Nanobody mutations against a bacterial reactive intermediate/imine deaminase

A glutamate projects from a helix of the target, a bacterial reactive intermediate/imine deaminase, amid small side chains and near an acidic loop. A nanobody (VHH) is modelled against this site. Every structure and effect on binding described here comes from computation, not experiment.

Target: MSKPVAHYSASYKAGDLLFVSGQVGISEGSLADGVAAQTTQALANAESVLSENGLTLADVVKCTVFMTDIENFSIVNDAYAEVFGDHRPSRSAIAVKALPLGALVEIEAIAHIAGD

Starting nanobody: QVQLQESGGGLVQAGGSLRLSCAASGSVSSILVTGWYRQAPGKLRELVAAIYRSGFTFYADSVKGRFTISRDNAKNTVYLQMNSLKAEDTAVYYCNARLSRSGRLHDYWGQGTQVTVSS

Predicted structure:
Amino acid sequence: MSKPVAHYSASYKAGDLLFVSGQVGISEGSLADGVAAQTTQALANAESVLSENGLTLADVVKCTVFMTDIENFSIVNDAYAEVFGDHRPSRSAIAVKALPLGALVEIEAIAHIAGD
Amino acid sequence: QVQLQESGGGLVQAGGSLRLSCAASGSVSSILVTGWYRQAPGKLRELVAAIYRSGFTFYADSVKGRFTISRDNAKNTVYLQMNSLKAEDTAVYYCNARLSRSGRLHDYWGQGTQVTVSS
């Protein structure tokens, strides 16, 4: 799990939504090897943040996927789909110039908090 | 539907080891990921470790290097080997299985098994 290293929260509640800050595929200071493994690790890190709020990836309604090379789109997409199965949150996927810590992929999420 | 049965919890001295088991029955071929969560008194439940259908494993930073998650497909059982246990590992441990059905992910939970680490 990536802990916030600057002036922001790992997650933030607003009404019935939980905003999960962008996660990179890091574990104990090291990036996973390669963009596929980084994608799965980033989603697992997001799950860890969700779990601290009583949620899981099943509650995610939106993802934004940042990658440093659009040529990685299919690899990222395959790893992502393996994690989400039939669950298809709304999604943006974009290439950016760089990501923190030299990461190849970053994923942020918005989850719905079931009301009762 | 999936049913999960945890076992293997108990009382152990700091530095000791335990192995938790999560036996799954029902629609087990549909499981995408099996995870262990824990909840200590007064704390929120946290993800400890997970094993994906692909074989990818996740560990929380607090347990990496000490805990190992593994799977025996013949027995439909996922194990959490917990070594070098610390007082901070004391919690109820819950198995979770997630599967995809009708366009949604569904989480199924076991009843939990208590792990208590004495100093």

Numbering is sequential along each chain, with no antibody scheme. The glutamate, target E47, starts in a salt bridge with nanobody R98. The nanobody's CDR2 loop covers the target's T40, Q41, A44, S48 and V83, while CDR3 meets the loop holding D86. All mutations are in the nanobody, and each design is compared with the parent sequence, the best so far.

1. Do V33R and F56V compromise recognition of the target? Result: No, predicted recognition improves. In CDR1, V33 has no steady contact, whereas R33 forms a second salt bridge with target E47. In CDR2, valine keeps the phenylalanine's contacts with target T40 and Q41 and adds A37, although framework L47 loses its hold. The new charge pair plausibly helps, but neither mutation is tested alone. Both enter the parent sequence.

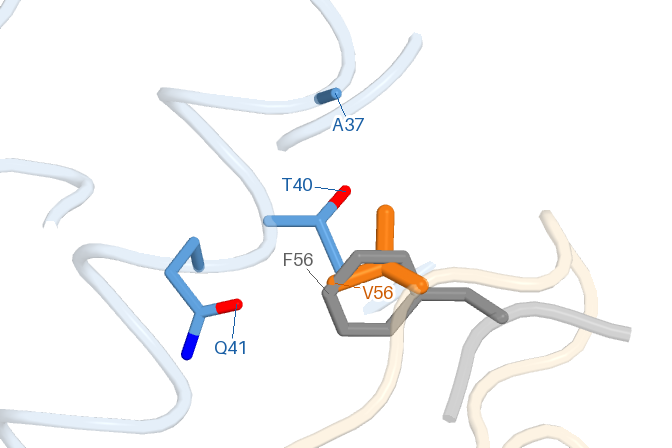
F56V beside target A37, T40 and Q41, with the old side chain gray, the new one orange and target residues blue. Dashes in these pictures mark polar contacts in a single prediction; a bond that most other predictions lack is treated as absent in the text.

2. Does the nanobody bind better with V56S and S102G? Result: No, it is predicted to bind far worse. The model cannot place it reliably. Serine removes a nonpolar contact with target A37, T40 and Q41, while glycine may loosen CDR3 where S102 grazes target D86. Either could be responsible.

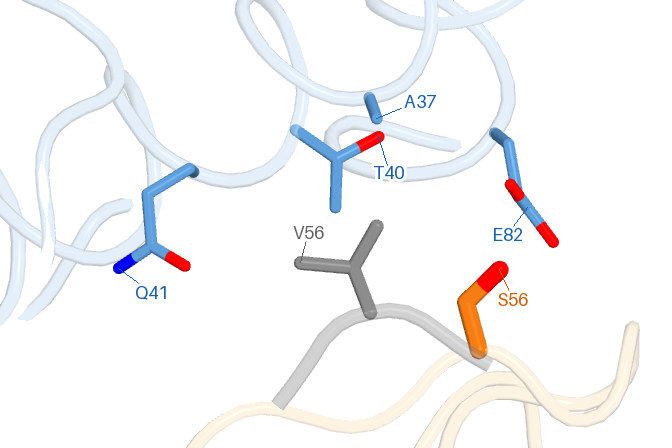
V56S with target A37, T40, Q41 and E82.

3. Would L32F, Y59L and S100D make a stronger or a weaker candidate? Result: Much weaker, the prediction suggests. No dependable binding arrangement emerges. L32 and Y59 are marginal contacts in the parent sequence, but S100 hydrogen-bonds to the backbone of target D86. An aspartate there could repel D86, though its share of the loss is unknown.

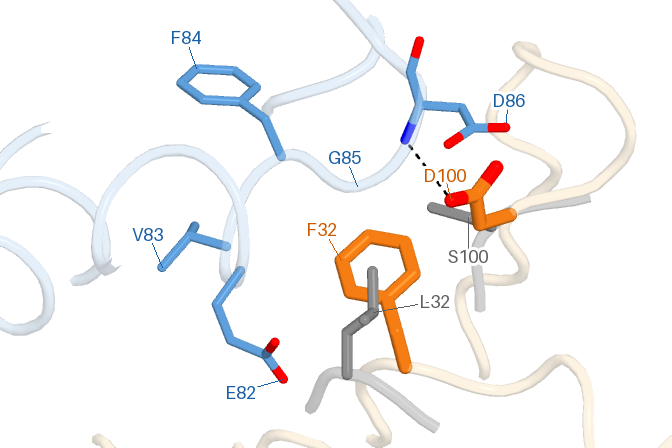
S100D and L32F near the target stretch from E82 to D86.

4. What is your best estimate of how L32I, R98Q and G103F affect binding? Result: They weaken it, by the computed estimate. Glutamine at CDR3 position 98 still hydrogen-bonds to target E47 but gives up the salt bridge. Like their predecessors, I32 and F103 only brush the target. Lost charge pairing is a likely contributor, and new hydrogen bonds elsewhere do not rescue the design.

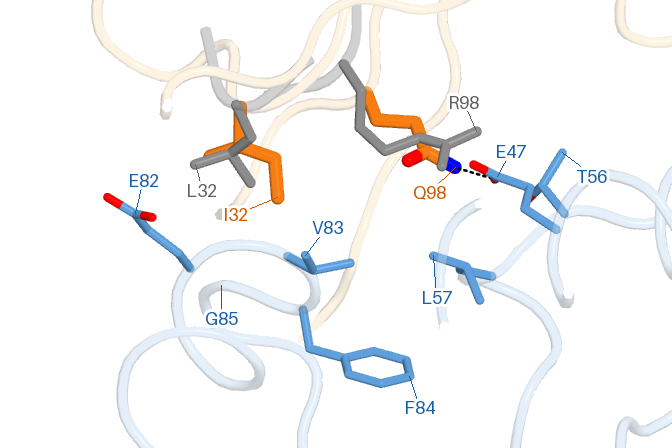
R98Q and L32I with target E47, T56 and E82 to G85.

5. Would you expect S54P to help the nanobody engage the target? Result: No, it is expected to hinder engagement. Proline rests against target E82, which serine scarcely reaches, and nanobody Y52 gains a hydrogen bond to target E47. However, nanobody F58 loses contact with target A44. The rigid proline may shift how CDR2 sits.

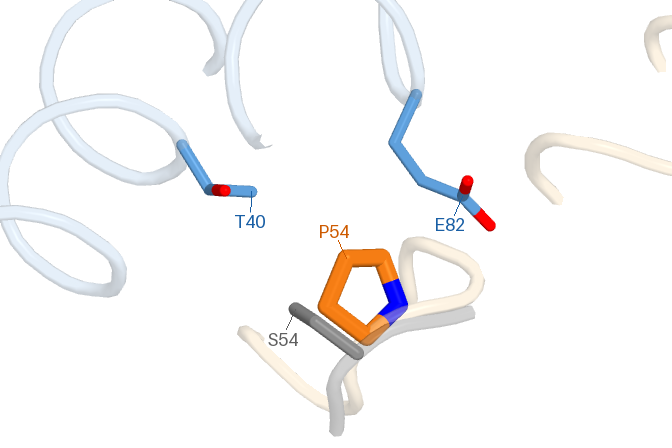
S54P beside target T40 and E82.

6. Would R101G hurt the nanobody's grip? Result: No, the modelled grip improves. The CDR3 arginine only skims target D86, whereas glycine hydrogen-bonds to it through the backbone. Glycine's flexibility may let the loop settle closer, even as nanobody L105 loses contact with target L57. R101G joins the parent sequence.

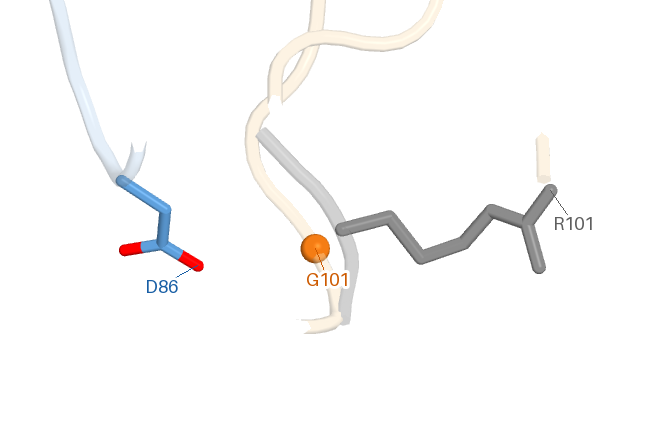
R101G beside target D86.

7. Do S54P, V56A and F58I compromise recognition? Result: No, computed recognition improves. P54 now lies against both T40 and E82 of the target, A56 retains T40 and Q41, and I58 retains A44 and S48. Nanobody T57 gains a backbone hydrogen bond to target Q41, although framework D61 nears the like-charged target E52. Smaller side chains may let CDR2 approach the helix and accommodate the proline that is unfavorable alone. All three are carried forward.

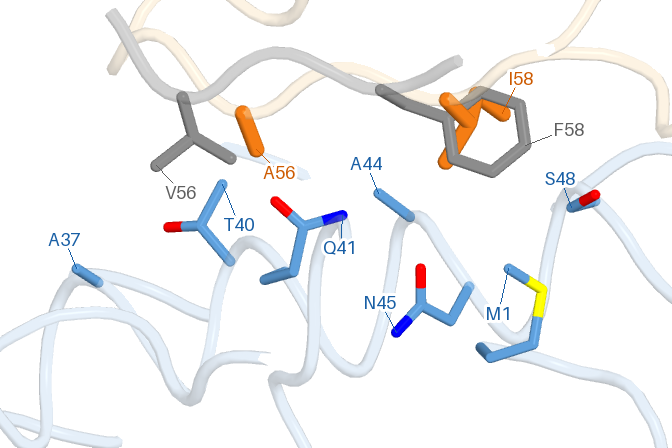
F58I and V56A along target T40, Q41, A44 and S48.

8. Does the nanobody bind better with G101K? Result: No, predicted binding is about the same. Lysine loses the backbone hydrogen bond to target D86 and forms no salt bridge with it. Neither glycine nor that bond seems essential, and the contacts do not explain why lysine is tolerated where arginine fares less well. G101 stays.

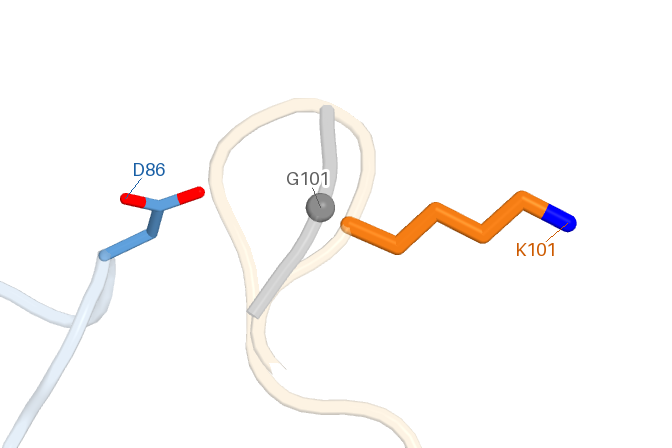
G101K beside target D86.

9. Would L32P, Y59I and R104L make a stronger or a weaker candidate? Result: Far weaker, according to the model. The nanobody finds no convincing position. All three original residues touch the target only lightly, so contacts explain little. Proline might distort CDR1, and losing R104 removes positive charge near target D86.

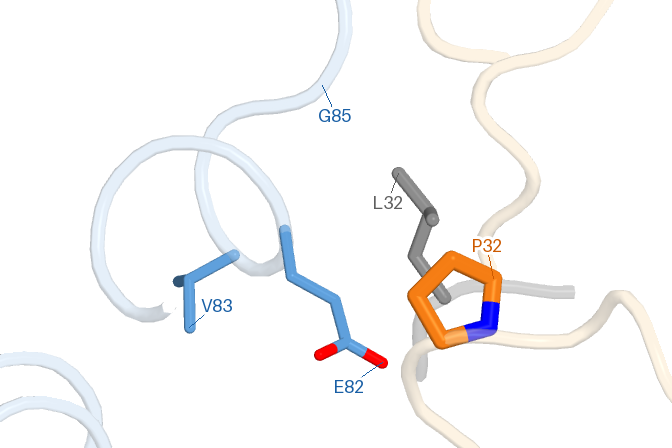
L32P near target E82, V83 and G85.

10. Would you estimate that L105N strengthens, weakens or preserves binding? Result: It roughly preserves it, by this prediction. In CDR3, leucine's packing against target A58 and H87 gives way to hydrogen bonds with the backbone of target F84 and D86, while nanobody S100 loses its hold on D86. These gains and losses appear to balance. The parent sequence keeps L105.

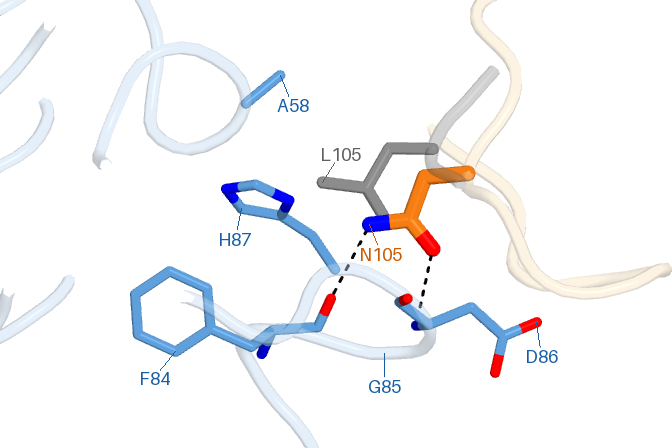
L105N with target A58, F84, D86 and H87.

11. Would you expect G103P and L105M to help engagement? Result: No, they are predicted to hinder it greatly. Methionine keeps leucine's contacts and adds target L57. Proline, however, removes the backbone hydrogen bond from G103 to target D86. Its lack of an amide hydrogen and its stiffness make it the likelier cause, though the two are not separated.

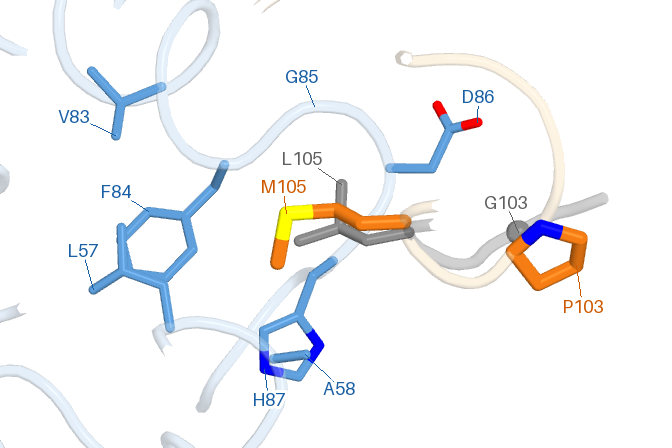
L105M and G103P with target L57, A58, D86 and H87.

12. Would R98N and S102R hurt the grip? Result: Yes, modelled binding weakens sharply. The short, neutral asparagine loses the salt bridge to target E47 and makes no lasting contact. R102, like the serine before it, only grazes target D86. Moving the positive charge along CDR3 does not seem to replace the lost pairing.

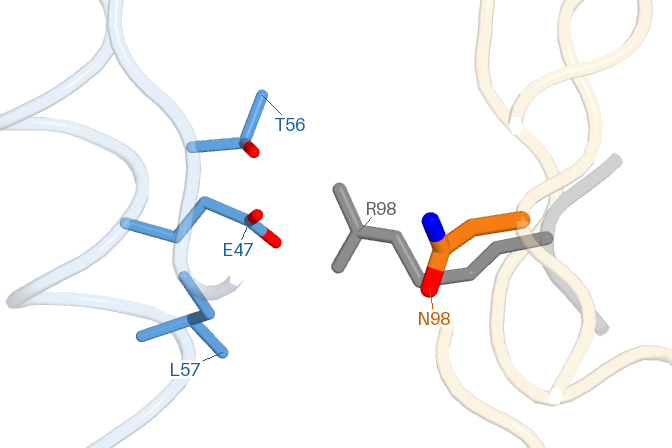
R98N with target E47, T56 and L57.

13. Does S100Y compromise recognition? Result: Yes, predicted recognition is severely compromised. The model yields no trustworthy complex. Serine sits snugly against target D86 and bonds to its backbone, so a tyrosine ring probably cannot fit.

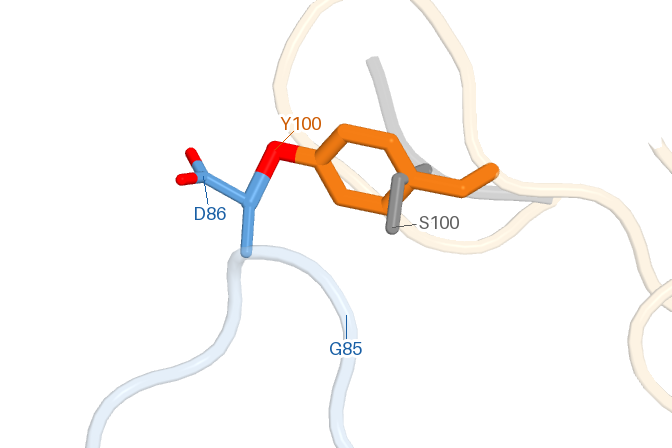
S100Y beside target G85 and D86.

14. Does the nanobody bind better with S100G? Result: No, computed binding is worse. Glycine loses both the hydrogen bond and the close fit against target D86. Considered alongside tyrosine, this suggests that smallness helps but serine's hydroxyl also matters.

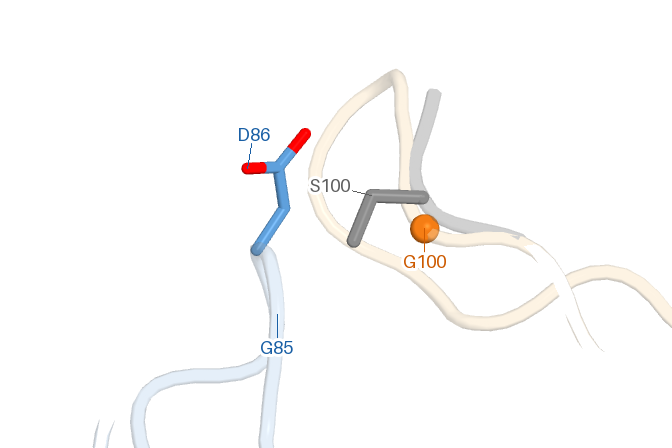
S100G beside target G85 and D86.

15. Would R33N, R98K and G101L make a stronger or a weaker candidate? Result: Much weaker, in the prediction. Both salt bridges to target E47 disappear: N33 hardly reaches it, and K98 lies against E47 and T56 without pairing its charge. The backbone bonds from nanobody positions 101 and 103 to target D86 also go. With so much lost together, no single mutation can be blamed.

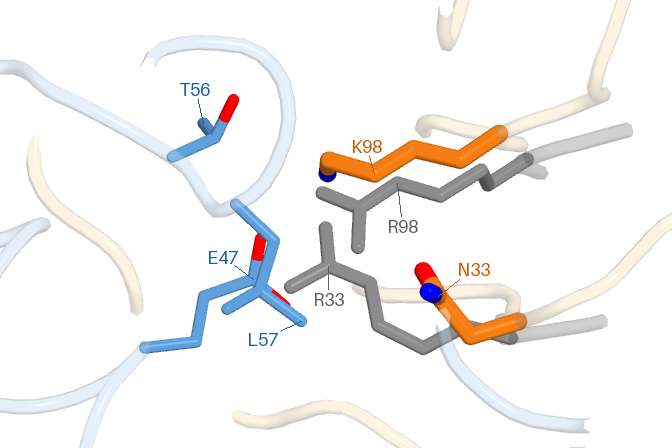
R98K and R33N with target E47, T56 and L57.

16. How would you estimate the effect of L32M and I58T on binding? Result: They weaken it greatly, by the model's estimate. Methionine makes firmer contact than leucine with target E82 and G85, but threonine retains only a faint touch on target A44 and S48. That helix face probably prefers a larger nonpolar side chain, though a cost from M32 cannot be excluded.

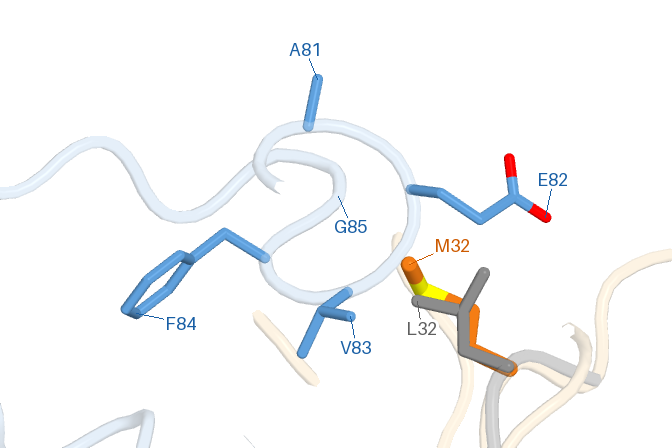
L32M near target E82, V83 and G85.

The best overall is design 7, which carries V33R, S54P, F56A, F58I and R101G. It is predicted to bind far better than the starting nanobody, with a confidently modelled interface.

Final nanobody: QVQLQESGGGLVQAGGSLRLSCAASGSVSSILRTGWYRQAPGKLRELVAAIYRPGATIYADSVKGRFTISRDNAKNTVYLQMNSLKAEDTAVYYCNARLSGSGRLHDYWGQGTQVTVSS

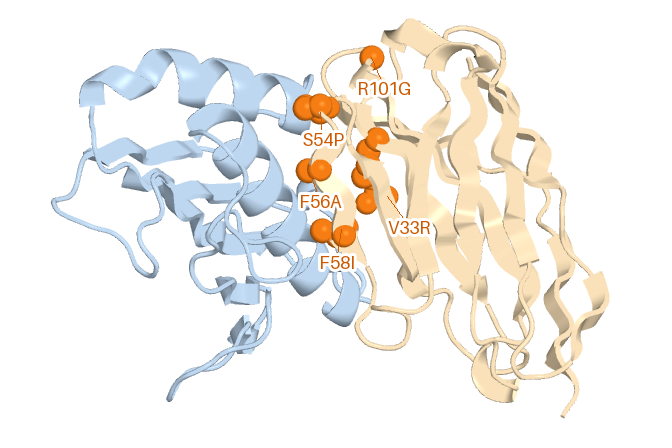
The final complex, with the target pale blue, the nanobody pale orange and side chains that differ from the start as orange spheres.

The predictions favor a binder that meets target E47 with two arginines, R33 and R98, supported by a hydrogen bond from Y52. Along the target helix from T40 to S48, they favor compact nonpolar CDR2 side chains: P54, A56 and I58 as a set. At target D86, they favor a small hydrogen-bonding serine at nanobody position 100 and a backbone free to bond at 103. Position 101 accepts glycine or lysine, and 105 accepts leucine or asparagine.

The predictions disfavor tyrosine or glycine at 100, and proline at 54 without its accompanying changes. They also caution against replacing either arginine, putting polar residues at 56 or 58, aspartate at 100, or proline at 32 or 103, although each of these is seen only in combination with other mutations.